# Side-chain swaps in a nanobody against ribosomal protein bS20

The target was small ribosomal subunit protein bS20 from Fokinia.

Target sequence: MQTITIPMAQHISAVKARARSLERYKRNRAVKSRVKTFISSLRKKVTDVVRNDSPKDEVFVLLRTVESEIMKAKSKGVLKLNTASRMVSNITHYVKKNLQTYA

Starting nanobody, numbered sequentially along the chain: QVQLQESGGGLVQPGGSLRLSCAASGTDLSGSFVGWYRQAPGKERELVASIISPDSINYAESVEGRFTISRDNVKNTLYLQMNSLKPEDTAMYYCRDFDTGSWGQGTQVTVSS

Computed backbone of the complex, before any changes:
């Protein structure tokens, strides 16, 4: 009995490749979503400091945490080096700018 | 209404240990950024320890290696284990929920010979 070798093997390989690609996409999306959530929490805390006189220390603790989460995403290969560096620079500038104008 | 209640303070000799507790109601501490502050007489409140996530626990330099912050999600309680206590650790200690902005009423820790 002859099997359909080349076309069938290509079909199975293509199905597995698509499944692996989808799994990788979902994992990467989850990692990026976690980073976005921390950045959002940081922006909210900055607003709390400016508008509600919340302690500034909490912003700096959260900033260090956000930086760490971005670098973890880079280490996992989810973010490229230049992207991660730009994200860290942007959030650091945001914090510095907003807290400098806080009276 | 969010309520935070600290307990476990007291008088202790230098080198001693205390464990502070902060029982929470009206909020779920497991999903919150939380921490401990302290205020010595005549000084501003200072952040001593915080939990932002299981992987992000932060300590003030003055207490690192001596204090341990932890959380019991079943009891909805935040803890601060304080070892190798020094006179300069004397302060009122406050529980803080970063997300709600809530403070506890404080528990006094006095370290004295």
């Amino acid at each position: 009995m002859q099997t359909i070798t080349i076309p069938m093997a290509q079909h199975i390989s293509a199905v597995k490749a698509r499944a692996r690609s989808l799994e990788r996409y979902k994992r990467n999306r989850a990692v990026k979503s976690r980073v976005k959530t921390f950045i959002s929490s940081l922006r909210k805390k900055v607003t709390d400091v400016v508008r509600n006189d919340s302690p500034k220390d909490e912003v700096f603790v959260l900033l260090r945490t956000v930086e760490s989460e971005i670098m973890k995403a880079k280490s996992k290969g989810v973010l490229k080096l230049n992207t991660a560096s730009r994200m860290v620079s942007n959030i650091t500038h945001y914090v510095k700018k907003n807290l400098q104008t806080y009276a | 209404q969010v309520q935070l209640q600290e307990s476990g303070g007291g008088l202790v000799q230098p080198g001693g240990s205390l464990r502070l507790s902060c029982a929470a109601s009206g909020t779920d501490l497991s999903g919150s950024f939380v921490g401990w502050y302290r205020q010595a007489p005549g000084k501003e409140r200072e952040l001593v320890a915080s939990i932002i996530s299981p992987d992000s626990i932060n300590y003030a330099e003055s207490v690192e290696g001596r204090f341990t912050i932890s959380r019991d999600n079943v009891k909805n309680t935040l803890y601060l284990q304080m070892n190798s206590l020094k006179p300069e650790d004397t302060a009122m200690y406050y529980c803080r929920d970063f997300d709600t902005g809530s403070w506890g009423q404080g528990t006094q820790v006095t370290v004295s010979s």

Every structure and every effect of a swap described here came from computer prediction, and none was measured.

## Step 1: I52V/S53T/R96I/F98G

We began in the binder's CDR2 and CDR3 loops. In CDR2, Ile52 rested on the target's Val61 and Thr65, and Ser53 grazed its Arg34 and Phe38. In CDR3, Arg96 formed a salt bridge with the target's Glu58, while Phe98 lay against that same glutamate.

Computed binding went down sharply, and the variant had no reliable placement. Losing a charge pair and an aromatic ring together probably cost too much, though no single swap could be blamed.

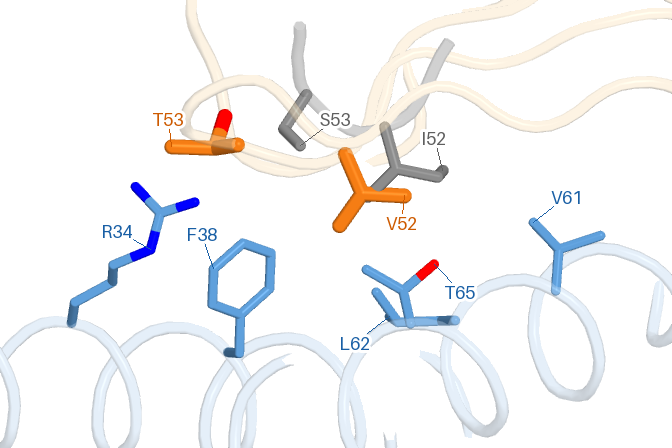
I52V/S53T near the target's Arg34, Phe38, Val61, Leu62 and Thr65, with old side chains gray, new ones orange and target residues blue. These views use one predicted model apiece and draw its polar contacts as dashes; the text follows the consensus of the predictions, so the two can differ.

## Step 2: S50I/S56D/N58D/F98L

Along CDR2, Ser50 brushed the target's Val61, Ser56 hydrogen-bonded to its Thr65, and Asn58 to its Arg64. Phe98 was swapped as well.

This set scored far below the parent, our best design so far, and its orientation was uncertain. The new aspartates may have been unwelcome near an acidic stretch of target helix.

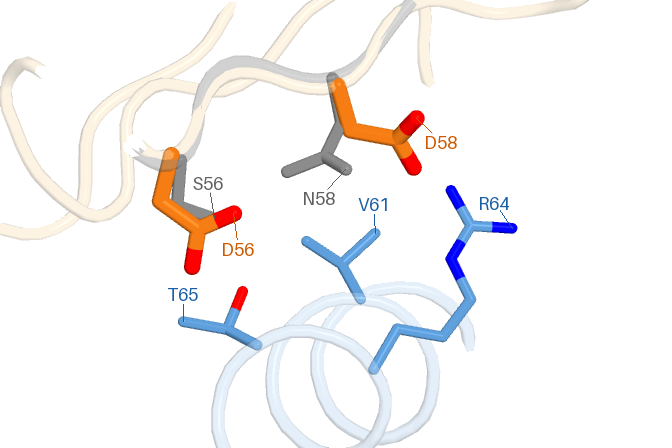
N58D/S56D laid onto the parent's pose, beside the target's Val61, Arg64 and Thr65.

## Step 3: S56R/N58H/F98W/G101K

Ser56, Asn58 and Phe98 changed again, joined by CDR3's Gly101, which had no lasting contact with the target.

Predicted affinity was higher, and this variant became the parent. Arg56 formed a salt bridge with the target's Glu69 and a hydrogen bond with its Ser68, despite the nearby positive charges of Arg34 and Lys72. His58 stayed on the target's Val61 but gave up the bond to Arg64. Trp98 spread across the target's Glu58, Val61 and Leu62, and Lys101 paired with its Asp48 and Asp53. Meanwhile, the binder's Asp55 switched partners from Lys72 to Arg34.

Better charge matching and wider hydrophobic cover were plausible reasons, but the credit belonged to the group.

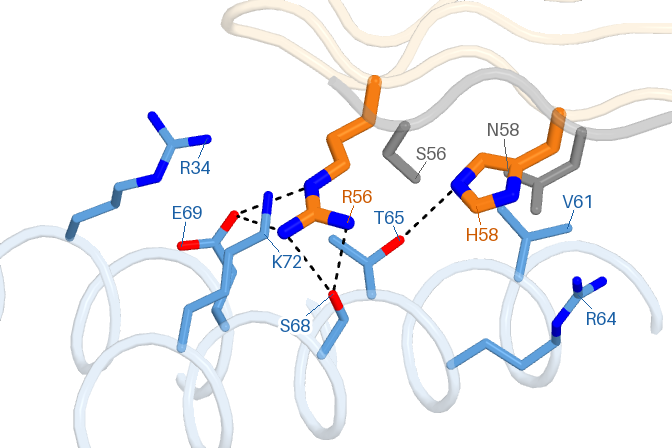
S56R/N58H among the target's Arg34, Val61, Arg64, Thr65, Ser68, Glu69 and Lys72.

## Step 4: P54F/R56Y/R96N/W98Y

Pro54 in CDR2 had no steady partner. Arg56 and Arg96 held salt bridges to the target's Glu69 and Glu58, and Trp98 covered its Val61 and Leu62.

The combination was predicted to be very harmful. No convincing complex emerged, perhaps because both arginines were gone.

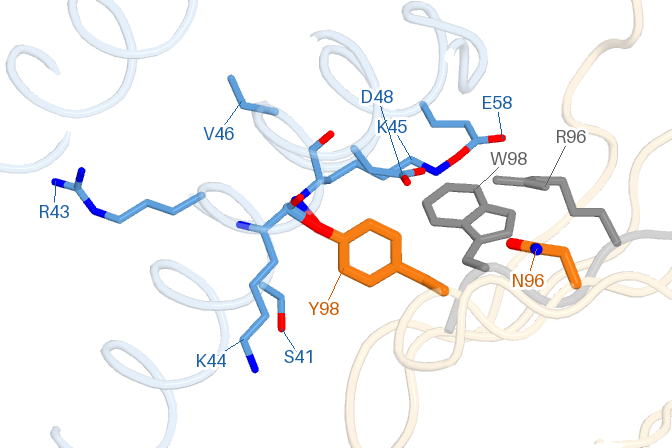
W98Y/R96N with the target's Ser41, Lys44, Lys45, Asp48 and Glu58.

## Step 5: R96Q

Here Arg96 changed alone. Besides pairing with and pressing against the target's Glu58, it hydrogen-bonded to Ser54 and sat near the like-charged Lys45.

Glutamine was predicted to impair binding severely, leaving the placement unresolved. It can donate hydrogen bonds but is shorter and neutral, so arginine's charge and reach apparently outweighed any repulsion from Lys45.

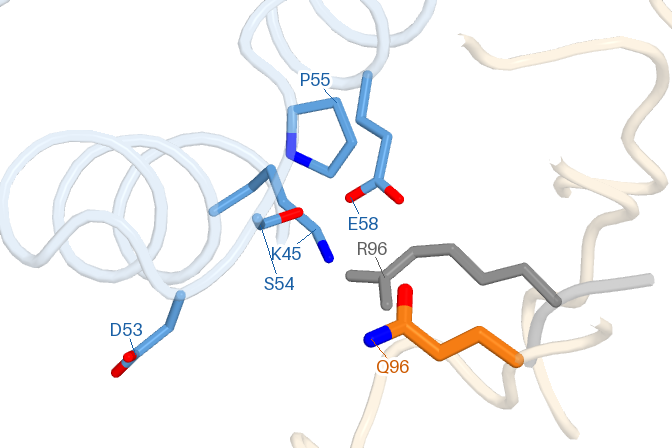
R96Q beside the target's Lys45, Asp53, Ser54, Pro55 and Glu58.

## Step 6: S50D/I52L/P54D/R56P

These swaps all fell in CDR2. Ser50 and Pro54 touched little or nothing, Ile52 now nestled against the target's Phe38, Val61 and Leu62, and Arg56 reached its Glu69.

Predicted affinity was much lower, with no dependable binding geometry. Proline removed a salt bridge and may have distorted the loop, while Asp50 would have put a charge beside the nonpolar Val61.

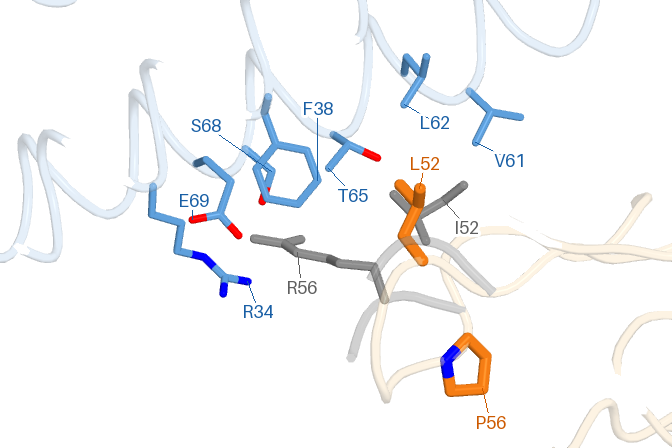
I52L/R56P overlaid on the parent's pose, with the target's Phe38, Val61, Leu62, Thr65 and Glu69.

## Step 7: D55A

Asp55, in CDR2, formed a salt bridge with the target's Arg34.

The swap was predicted to be harmless, though no gain, so the parent stayed. Alanine made no steady contact, and the binder's Arg56 no longer sat close to Arg34. Either the bridge contributed little, or relief of that repulsion offset its loss.

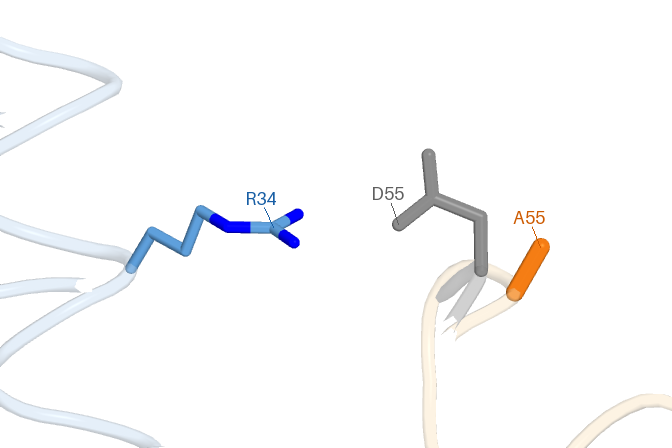
D55A and the target's Arg34.

## Step 8: W98Y

Next, Trp98 changed by itself. Its indole ring lay over the target's Glu58, Val61 and Leu62.

Tyrosine scored far below the parent and gave no trustworthy pose. Size alone seemed an incomplete explanation, since the starting design had docked with phenylalanine here. Tyrosine's hydroxyl may have suited this largely greasy spot poorly.

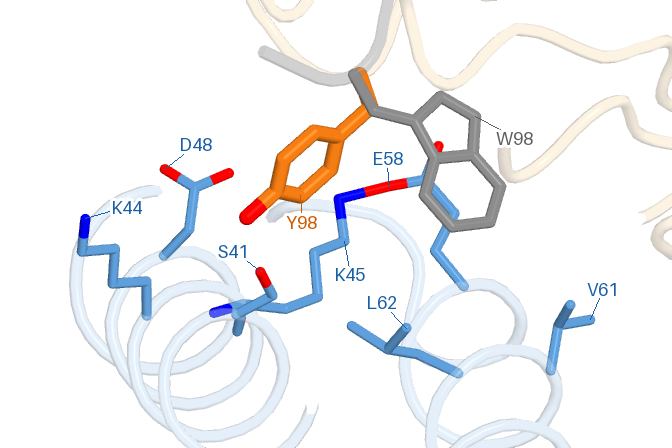
W98Y with the target's Lys45, Glu58, Val61 and Leu62.

## Step 9: P54V/D55Y/R96S/K101R

Pro54 was free of steady contacts. The other residues all formed salt bridges to the target: Asp55 with Arg34, Arg96 with Glu58, and Lys101 with Asp48 and Asp53.

Computed binding fell steeply, and the nanobody found no clear position. Given step 5, losing Arg96 could have been enough, so we learned little about the other swaps.

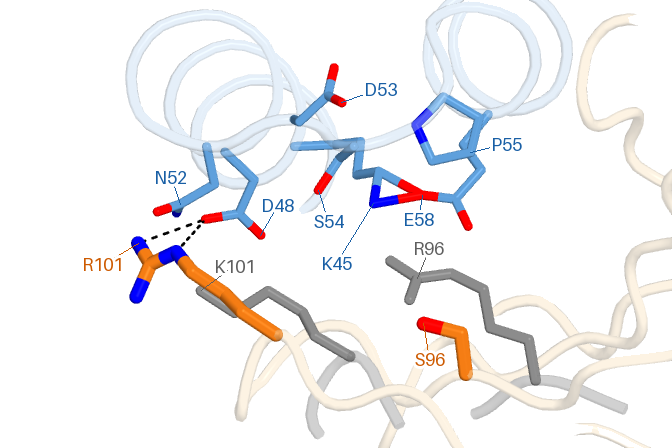
K101R/R96S near the target's Lys45, Asp48, Asp53, Ser54 and Glu58.

## Step 10: R96I

This step replaced only Arg96, the partner of the target's Glu58 and Ser54, with a branched hydrocarbon.

Isoleucine was predicted to be strongly harmful, and the docking became uncertain. Its side chain offers neither charge nor hydrogen bonds, which suggested that hydrophobic bulk could not stand in for those interactions.

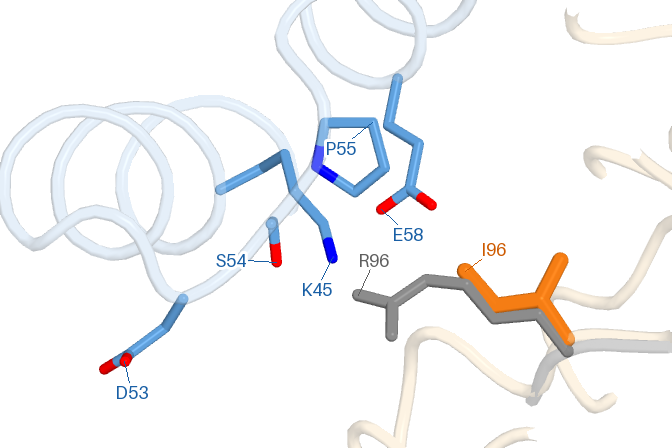
R96I placed on the parent's pose, by the target's Lys45, Ser54, Pro55 and Glu58.

## Step 11: F33H/S50L/R56Y/R96K

Phe33 in CDR1 leaned on the target's Leu62, and Ser50 skimmed its Val61. Arg56 and Arg96 held their usual glutamates.

The variant scored well below the parent, although its contacts could still be read. Lys96 kept the bridge to the target's Glu58 but lost the hydrogen bond to Ser54. Tyr56 lay on the target's Phe38 and Thr65, without the Glu69 bridge, and His33 only grazed Ser41. Leu50 settled on the target's Val61, while the binder's Ile52 and Trp98 came off it. Keeping a positive charge at 96 apparently could not make up for these losses.

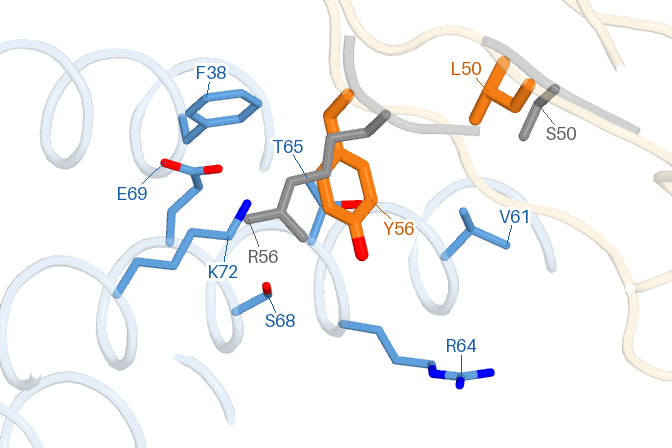
R56Y/S50L with the target's Phe38, Val61, Thr65 and Glu69.

## Step 12: F33M

Now Phe33, resting on the target's Leu62, changed alone.

Methionine was predicted to improve binding, and this design became the parent. Met33 still touched Leu62. Elsewhere, the binder's Tyr37 left the target's Pro55, and the binder's Asp55 came near the like-charged Glu69. These contacts did not explain the gain, though a flexible nonpolar chain may have fitted more easily than a rigid ring.

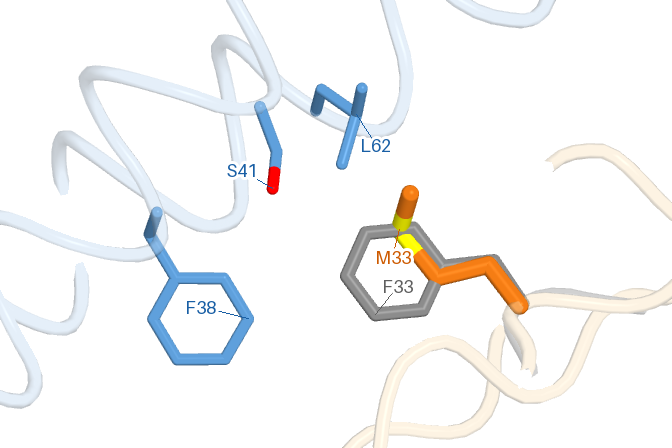
F33M beside the target's Phe38, Ser41 and Leu62.

## Step 13: S53R/D55E/R56D/W98R

Ser53 lightly touched the target's Arg34 and Phe38, Asp55 paired with Arg34, and Arg56 with Glu69. Trp98 covered the target's Val61 and Leu62, with its backbone hydrogen-bonded to Lys45.

Predicted affinity was far lower, and no pose could be trusted. Asp56 would have faced a like charge in Glu69, and Arg98 would have brought a charge onto nonpolar surface. Either might have contributed.

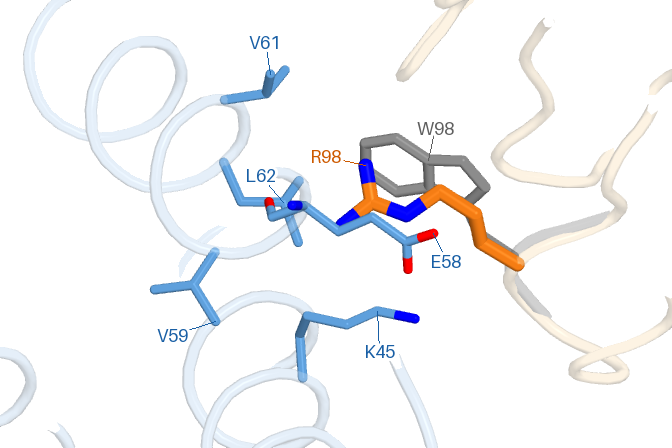
W98R superimposed on the parent's pose, with the target's Lys45, Glu58, Val61 and Leu62.

## Step 14: S50T/S53R/R96K/W98L

Ser50 and Ser53 made only glancing contacts, whereas Arg96 and Trp98 both pressed on the target's Glu58.

Computed binding dropped a long way, with the complex poorly defined. Lysine kept the charge and leucine the hydrophobicity, but both lack the broad, flat groups they replaced. Shape may have mattered, though the serine swaps clouded that reading.

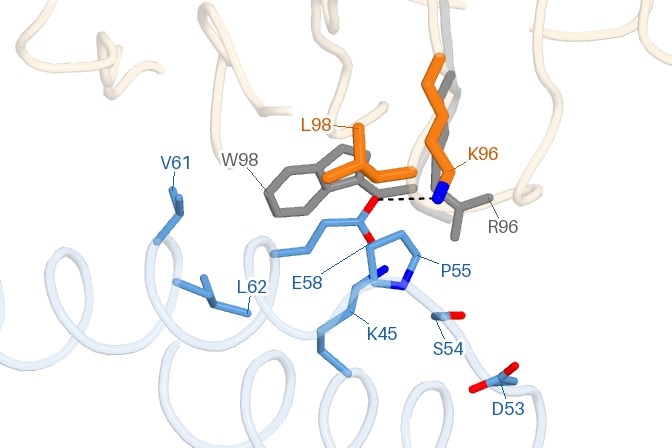
R96K/W98L near the target's Lys45, Ser54, Glu58, Val61 and Leu62.

## Step 15: G31K

Gly31, in CDR1, had no regular contact with the target.

Predicted affinity was essentially unchanged, and we kept the parent. Lysine found no partner either, so its charge was probably too remote to matter.

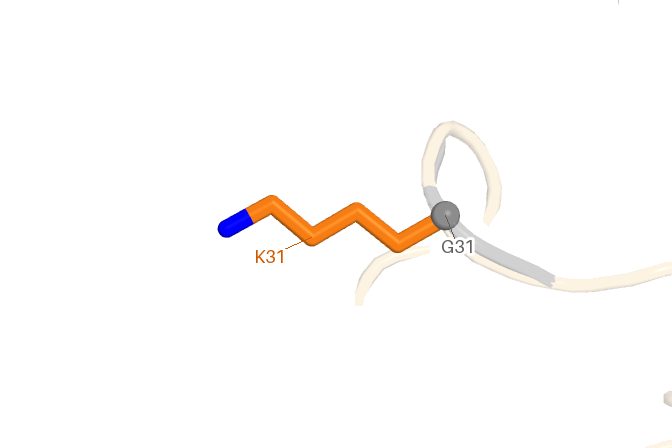
G31K, with no target residue close enough to draw.

## Step 16: S32N

Its CDR1 neighbor, Ser32, likewise had no steady partner.

Asparagine scored about level with the parent and was not carried forward. It stayed clear of the target. A hydrogen bond between the binder's His58 and the target's Thr65 disappeared, apparently at little cost.

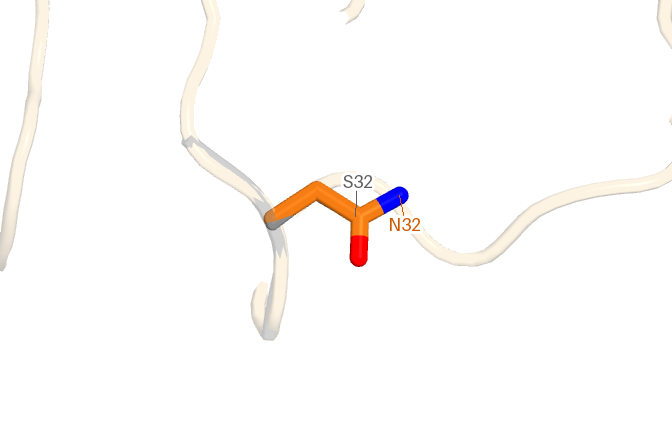
S32N, with no target residue within drawing range.

## F33M/S56R/N58H/F98W/G101K and what bS20 wants

The best design came from step 12 and included the swaps from step 3. It scored far above the start, with a confidently predicted interface.

Final sequence: QVQLQESGGGLVQPGGSLRLSCAASGTDLSGSMVGWYRQAPGKERELVASIISPDRIHYAESVEGRFTISRDNVKNTLYLQMNSLKPEDTAMYYCRDWDTKSWGQGTQVTVSS

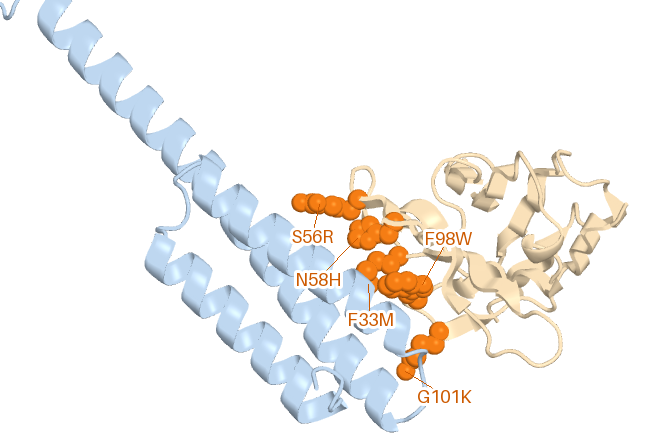
The whole final complex, with the target pale blue, the binder pale orange and side chains that differ from the start as orange spheres.

The predictions favored a binder that covered the target's nonpolar patch at Phe38, Val61 and Leu62 and met the surrounding acids with positive charges. The clearest preferences were for arginine at 96, facing the target's Glu58, and tryptophan at 98. The binder's Met33, Ile52 and His58 completed the cover, with flexible methionine preferred to phenylalanine at 33.

Long, basic side chains at 56 and 101 reached the target's Glu69 and its Asp48/Asp53 pair, although neither was tested alone. The framework residues Tyr37, Leu47 and Trp103, never varied, met the target's Glu58, Asp57 and Pro55. Binder positions 31, 32 and 55 tolerated the single swaps tried.

The predictions argued most directly against neutral residues at 96 and tyrosine at 98. Less certainly, they disfavored smaller or charged residues at 98 and acidic ones at 56.